# Reading the interface of a minibinder

The starting design is a helical minibinder of 91 residues, modelled against a peptidoglycan binding-like domain-containing protein from Streptomyces.

Target sequence: MSIRSIRRVKGAMTIGALTAGLLGGAAVFASPAAAAYAGHCNVNQVTSVGVTPGYSITRPAYMSESGSRTANCWMDYGSRGFGVEWLQFTLNSCYGFDLATDGEFGSNTRTALASAQQQERITADGIYGTQSRQYLKFPRYREITGDRSGCESVD

Starting binder sequence: MNLKKILKRLKASPEVKKKVKEAVEKVLEKYPDKKDAEKLVEDLHKEYKKIKKEFDPDNADILFFLNVFIQEYFVVGSNKDLIELLEKALQ

Folding the sequences together gives this model.
């Protein structure tokens, strides 16, 4: 009996990986937009820009070693930290999911994000990036009181 | 937006506030130079997760407070002044 208990990867799942592997050794699928982002979302940022006057939102951001902050950041499966945890809180509080807010981007977070992306009619790939920061609704707060006041996307 | 007003809004028990202060002081001591800011943020999140696991896994107020603290970290010019701001915010 010839036993080849090879963990089979379905053909559709491996097409991209096989193509990358044929082109150059131990290929790691890099995010296609990695050069377009300032970095991984590792913090959060409060902004009132594009938000109803008197209110602010909080959303994931990248903080560099120099202390500069930008919302031009990404998160994907395997990401960790404050940005991921705020995304999970956002998905729960603005989209009605019940994620563990553990700051660990796993399959539950990917599925919830893809569902929220579909609701907002953007690419529903479960990857947090430019469309997500632009079109998702984030927790909104009254600036004077700090009280939670619904959810809002930026204009 | 008044970050000092936001920091005054941590609604937590005195024990949780003490743990939050200890976590912040620990990472500031370990990473006193702003060139290490990304490592500081990573380690602060790990310390926060210990607090969350022990006291309240769903407490968004601590998460919100720490994200505002990180913003103050880059605005306030010295770690001494930052610790004083933190102490006032946790009273």
């Amino acid at each position: 009996m010839s036993i080849r208990s090879i963990r089979r990867v379905k053909g559709a799942m491996t097409i991209g990986a096989l193509t990358a592997g044929l082109l150059g050794g131990a290929a790691v699928f890099a995010s296609p937009a990695a050069a377009a982002y300032a970095g991984h979302c590792n913090v959060n940022q409060v902004t009132s820009v594009g938000v109803t006057p008197g209110y602010s939102i909080t959303r994931p951001a990248y903080m560099s070693e120099s202390g500069s902050r930008t919302a031009n950041c990404w998160m994907d499966y395997g990401s960790r930290g404050f940005g991921v945890e705020w995304l999970q809180f956002t998905l729960n509080s603005c989209y009605g999911f019940d994620l563990a807010t553990d700051g660990e981007f796993g399959s539950n977070t990917r599925t919830a994000l893809a569902s929220a992306q579909q609701q907002e009619r953007i690419t529903a790939d479960g990857i947090y990036g430019t469309q997500s920061r632009q079109y998702l609704k984030f927790p909104r707060y009254r600036e004077i009181t700090g009280d939670r006041s619904g959810c809002e996307s930026v204009d | 937006m008044n970050l000092k007003k936001i920091l005054k809004r941590l609604k937590a028990s005195p024990e949780v506030k003490k743990k939050v202060k200890e976590a912040v002081e620990k990472v500031l001591e370990k990473y006193p130079d702003k060139k290490d800011a990304e490592k500081l943020v990573e380690d602060l999140h790990k310390e926060y997760k210990k607090i969350k696991k022990e006291f309240d896994p769903d407490n968004a107020d601590i998460l919100f407070f720490l994200n505002v603290f990180i913003q103050e970290y880059f605005v306030v010019g010295s770690n001494k002044d930052l610790i004083e701001l933190l102490e006032k915010a946790l009273q």

The binder's third and fourth helices lie against the target helix bearing F82, E85, W86 and F89, and reach neighbouring strands and loops. Every structure and binding outcome here comes from computation, with nothing measured. Each mutant is compared with the current lead, initially the starting design. Replacements are always in the binder.

## 1. Position 67

Binder N67, in helix 4, hydrogen bonds to target N44 and rests against F82. Is it correct to say that N to Y at position 67 outperforms the current lead?

No, predicted binding is on par, and the lead stays. The tyrosine touches both target residues without the hydrogen bonds, so ring packing may make up for their loss.

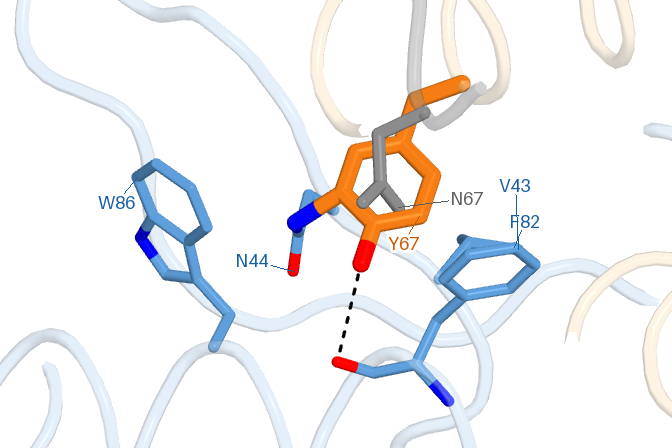
N to Y at position 67 beside target V43, N44, F82 and W86, with the old side chain gray, the new one orange and the target's residues blue. The close-ups each come from a single predicted structure, whose polar contacts are dashed; the text goes by what most predictions agree on, which may be fewer bonds.

## 2. Positions 9 and 52

Binder R9, in helix 1, grazes the target's T145–D147 loop. Binder K52, in helix 3, forms a salt bridge with target E85 and hydrogen bonds to T101. Say we introduce R to S at position 9 and K to N at position 52: gain, loss or no real change?

A predicted loss. The serine still skims the loop, while the asparagine only brushes target T101. The missing salt bridge is a plausible cause, though neither replacement is tested alone.

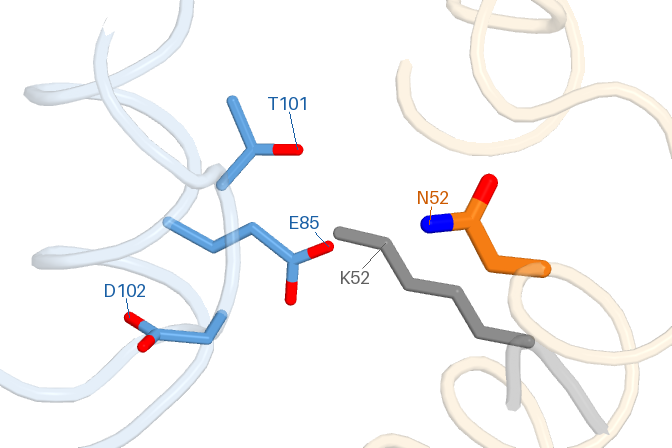
K to N at position 52, with target E85, T101 and D102.

## 3. Positions 44 and 52

In helix 3, binder L44 leans on target F82, and binder K52 pairs with target E85 and T101. Is L to A at position 44, with K to L at position 52, deleterious?

Yes, severely so in the prediction, which finds no reliable bound arrangement. Shrinking a hydrophobic contact and removing the partner of an acid could both contribute.

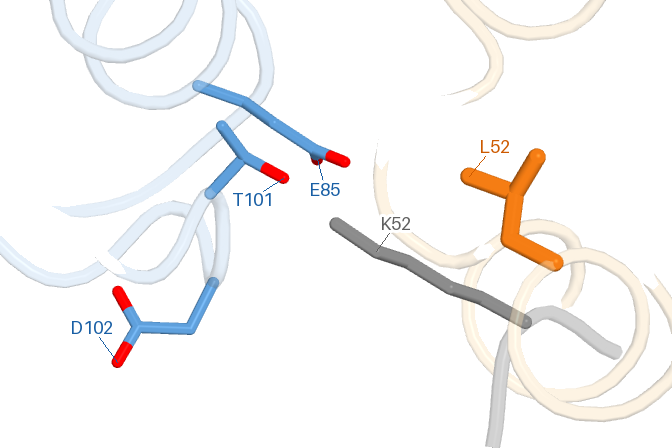
K to L at position 52, with target E85, T101 and D102.

## 4. Position 45

Binder H45, in helix 3, sits against target G81 and F82 and hydrogen bonds to E85. If H to Y at position 45 were the only difference, would binding remain the same?

No, predicted binding increases greatly, and this mutant becomes the current lead. The tyrosine keeps those contacts, adds packing against target E85 and hydrogen bonds to the D102 backbone. Its longer, hydroxyl-tipped ring probably bridges the target's helix and loop better than histidine can.

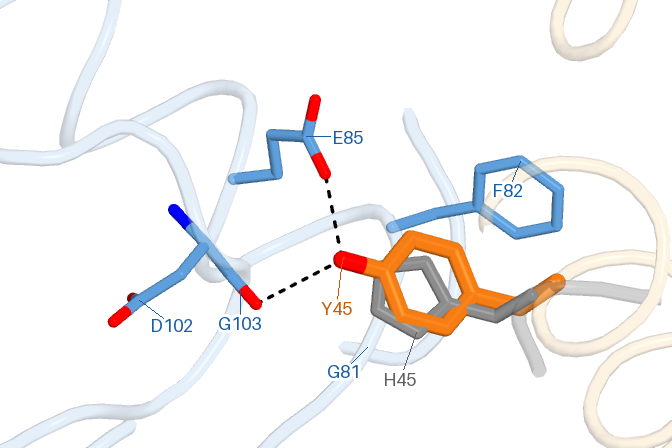
H to Y at position 45, with target G81, F82, E85, D102 and G103.

## 5. Positions 37 and 63

Binder A37, in helix 3, touches target M63 and shares a backbone hydrogen bond with E65. Binder L63, in helix 4, nestles against target F82, E85 and W86. Does A to P at position 37, with L to I at position 63, hold the target more firmly?

No, less firmly, as modelled. The proline loses the hydrogen bond and target M63, and the isoleucine loses target F82. Either change could be responsible.

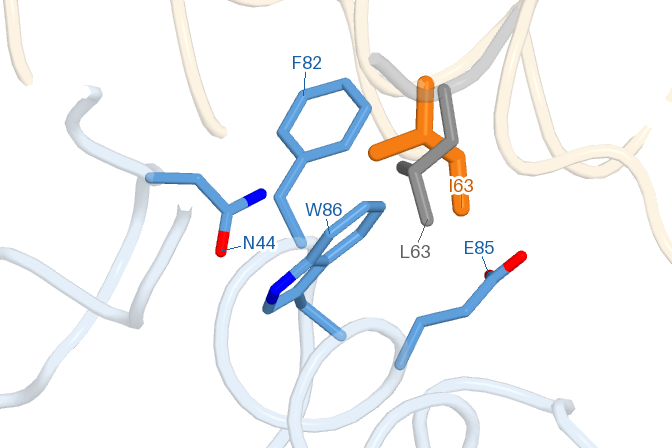
L to I at position 63, with target N44, F82, E85 and W86.

## 6. Positions 67 and 70

In helix 4, binder N67 hydrogen bonds to target N44, and binder I70 touches target V43, M63 and F82. Does N to Q at position 67, with I to L at position 70, retain, exceed or fall short of the current lead's binding?

It exceeds it in the prediction and becomes the current lead, keeping Y45. The glutamine bonds to both the side chain and backbone of target N44 and reaches F82, while the leucine touches only F82. The longer amide may fit better, but the credit belongs to the pair.

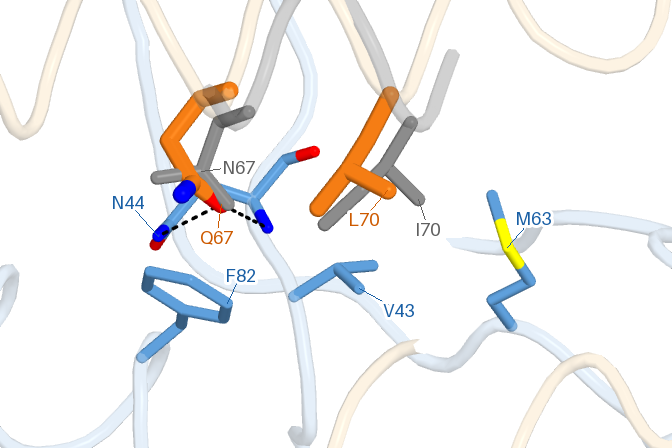
N to Q at position 67 and I to L at position 70, with target V43, N44, M63 and F82.

## 7. Positions 12 and 63

Binder A12 lies in a loop with no lasting target contact, while binder L63 meets target F82, E85 and W86. Is it correct that A to V at position 12, with L to I at position 63, outperforms the current lead?

No, it is predicted to underperform badly. The valine makes no lasting contact either, and the isoleucine trades target F82 and E85 for N44. Disturbed central packing is one possible reason.

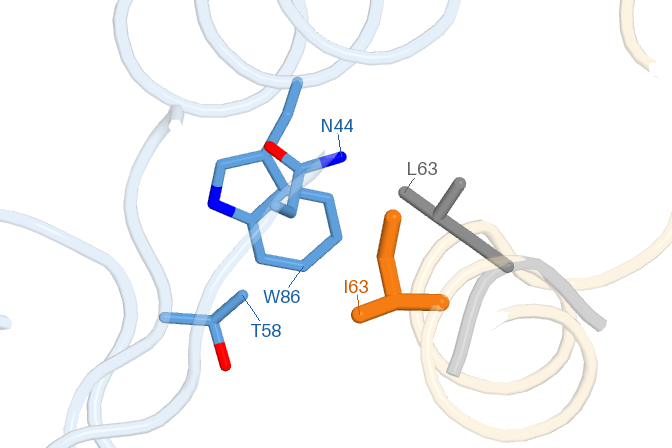
L to I at position 63, with target N44, T58 and W86 and the old binder laid onto the new pose.

## 8. Positions 41 and 60

Binder V41, in helix 3, fits against target N42, V43 and F82. Binder A60, in helix 4, touches target F89. Say we make V to R at position 41 and A to P at position 60: gain, loss or no real change?

A large predicted loss. The arginine keeps the valine's partners and hydrogen bonds to the target's M63 backbone, while the proline moves from target F89 to W86. A bulky charge on a hydrophobic patch, or proline straining the helix, may outweigh the new bond.

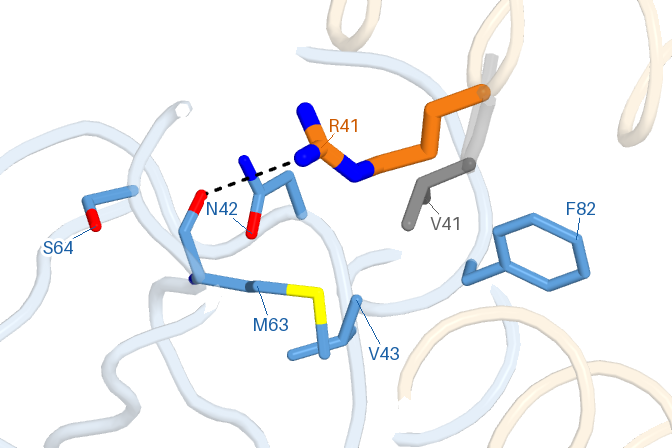
V to R at position 41, with target N42, V43, M63, S64 and F82.

## 9. Position 48

Binder Y48, in helix 3, lies against target F82 and E85 and hydrogen bonds to the latter. Is Y to H at position 48 deleterious?

Yes, the predicted penalty is large. Histidine makes the same contacts, so they do not explain the result. Perhaps its smaller, more polar ring covers target F82 less well.

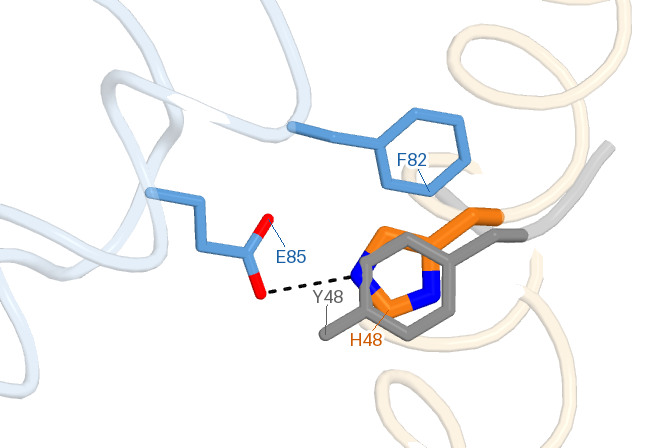
Y to H at position 48, with target F82 and E85.

## 10. Positions 38 and 63

Binder E38, in helix 3, hydrogen bonds to target Y62 and touches S64 and E65. Binder L63 contacts target F82, E85 and W86. With E to I at position 38 and L to I at position 63, would binding remain the same?

No, it is expected to decrease. Binder I38 loses target Y62, while binder I63 keeps the leucine's partners. The lost hydrogen bond may matter, but the two effects cannot be separated here.

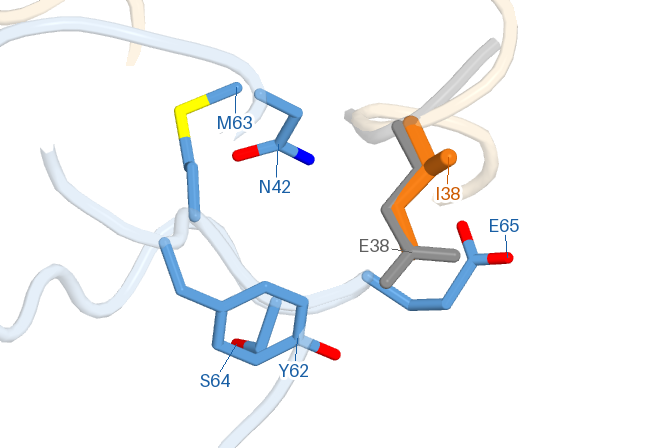
E to I at position 38, with target N42, Y62, M63, S64 and E65.

## 11. Positions 41 and 63

Binder V41 and L63 both press on target F82, with V43 and W86 among their respective target partners. Does V to D at position 41, with L to K at position 63, hold the target more firmly?

No, far less firmly in the model, which cannot settle on a dependable complex. Burying two charges against a largely hydrophobic surface is probably costly.

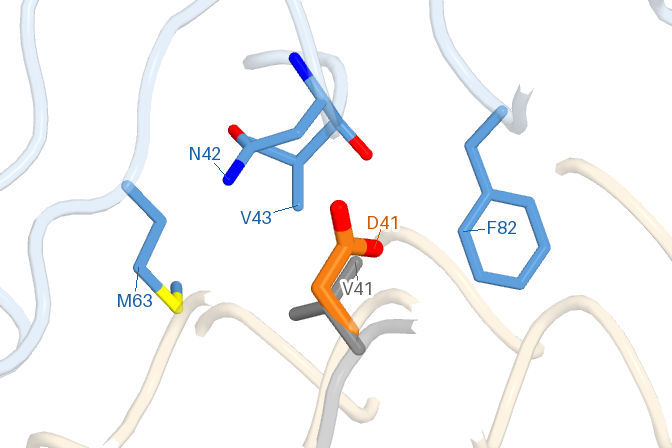
V to D at position 41, with target N42, V43, M63 and F82 and the mutant laid onto the earlier design's pose.

## 12. Positions 3 and 44

Binder L3, in helix 1, touches target V46, and binder L44 touches target F82. Does L to I at position 3, with L to A at position 44, retain, exceed or fall short of the current lead's binding?

It falls far short in the prediction. The isoleucine has no stable target contact, although the alanine still reaches target F82. Both mutants with alanine here fare badly, suggesting that leucine's bulk matters, but each carries another replacement.

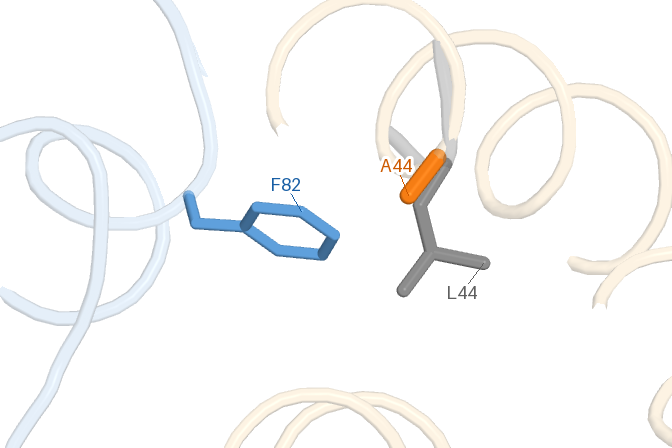
L to A at position 44, with target F82.

## 13. Positions 41 and 45

Binder V41 contacts target N42, V43 and F82, while binder Y45 hydrogen bonds to target E85 and D102. Is it correct that V to M at position 41, with Y to F at position 45, outperforms the current lead?

No, its predicted binding is far weaker. The methionine leaves target N42 and F82 for M63, keeping V43. The phenylalanine still packs but forms neither hydrogen bond. This fits an important role for the hydroxyl, though the methionine may share the blame.

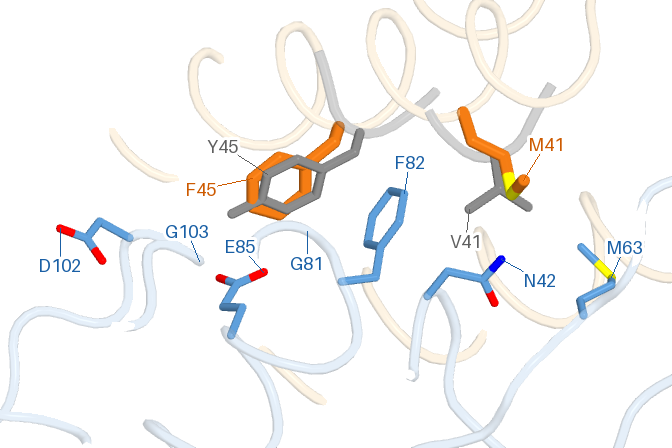
Y to F at position 45 and V to M at position 41, with target N42, M63, G81, F82, E85, D102 and G103.

## 14. Position 37

Binder A37 touches target M63 and bonds backbone to backbone with E65. Say we introduce A to P at position 37 alone: gain, loss or no real change?

A large computed loss. The proline merely rests against target E65. It has no backbone NH to donate, which likely explains the vanished bond and part of the penalty.

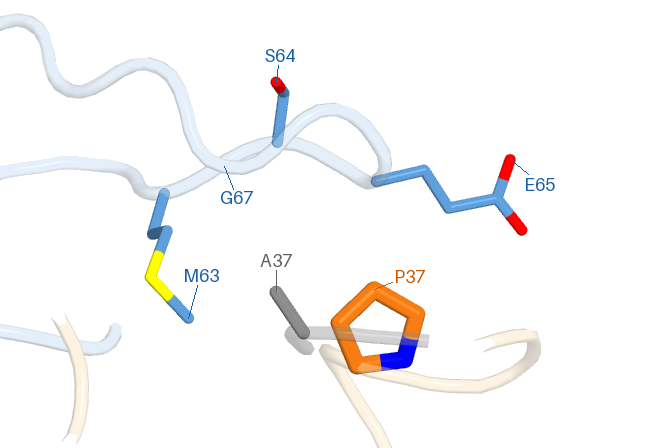
A to P at position 37, with target M63, S64, E65 and G67.

## 15. Position 63

Binder L63 sits against target F82, E85 and W86. Is L to I at position 63 deleterious by itself?

Yes, predicted binding weakens. The isoleucine keeps all three partners, but binder Q67 loses a hydrogen bond to target N44. Branching close to the backbone may suit this helical site poorly, consistent with every mutant carrying this replacement.

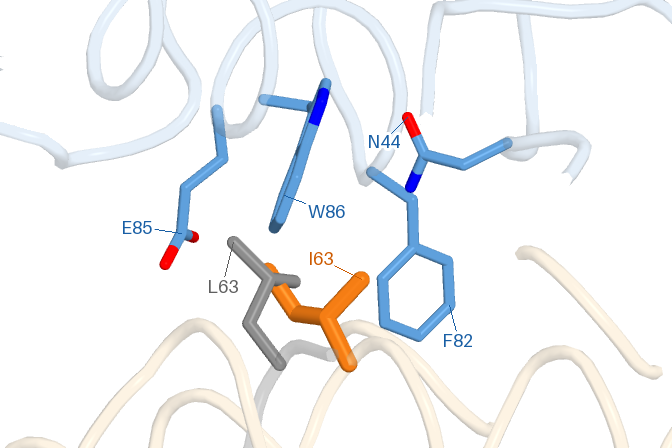
L to I at position 63, with target N44, F82, E85 and W86.

## 16. Positions 66 and 70

Binder L66 and L70, in helix 4, both lean on target F82. With L to G at position 66 and L to K at position 70, would binding remain the same?

No, predicted binding drops sharply. The binder shifts, and neither new residue keeps a lasting target contact. The pair likely strips hydrophobic cover from target F82, and glycine may also loosen the helix.

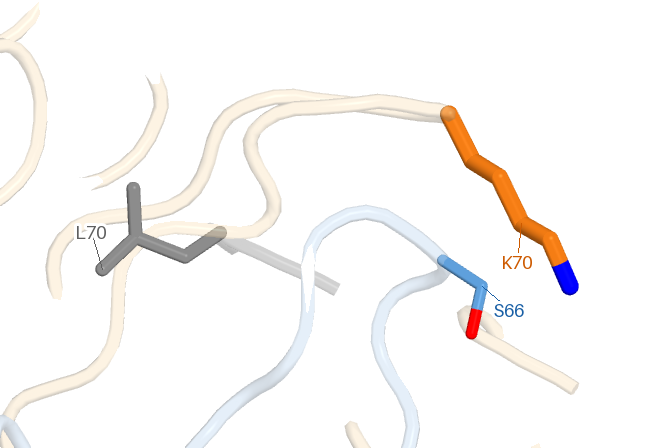
L to K at position 70, with target S66 and the old binder laid onto the new pose.

## The resulting design

The best design is mutant 6, which carries H to Y at position 45, N to Q at position 67 and I to L at position 70. Its interface is modelled with confidence, and it is predicted to bind far better than the start.

Final binder sequence: MNLKKILKRLKASPEVKKKVKEAVEKVLEKYPDKKDAEKLVEDLYKEYKKIKKEFDPDNADILFFLQVFLQEYFVVGSNKDLIELLEKALQ

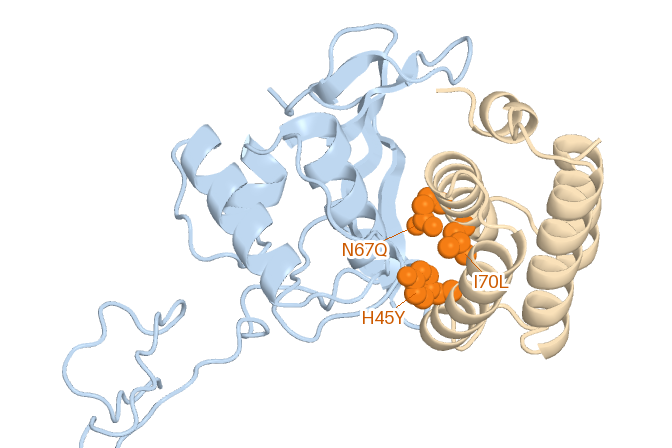
The whole final complex, with the target pale blue, the binder pale orange and the side chains that differ from the start as orange spheres.

## What this target wants

The predictions favor hydrophobic side chains around target F82, supplied by binder V41, L44, L63, L66 and L70. Of these, only the preference for leucine over isoleucine at position 63 is shown in isolation.

Around target E85, they favor tyrosines at binder positions 45 and 48, which combine ring packing with hydrogen bonding, and probably a positive charge at position 52. At the edges, they favor binder A37 with its backbone bond to target E65, and Q67 facing target N44 in combination with binder L70.

They argue against proline at binder position 37 and histidine at 45 or 48. Paired replacements also suggest avoiding charged or much smaller side chains around target F82, and keeping the hydroxyl of binder Y45.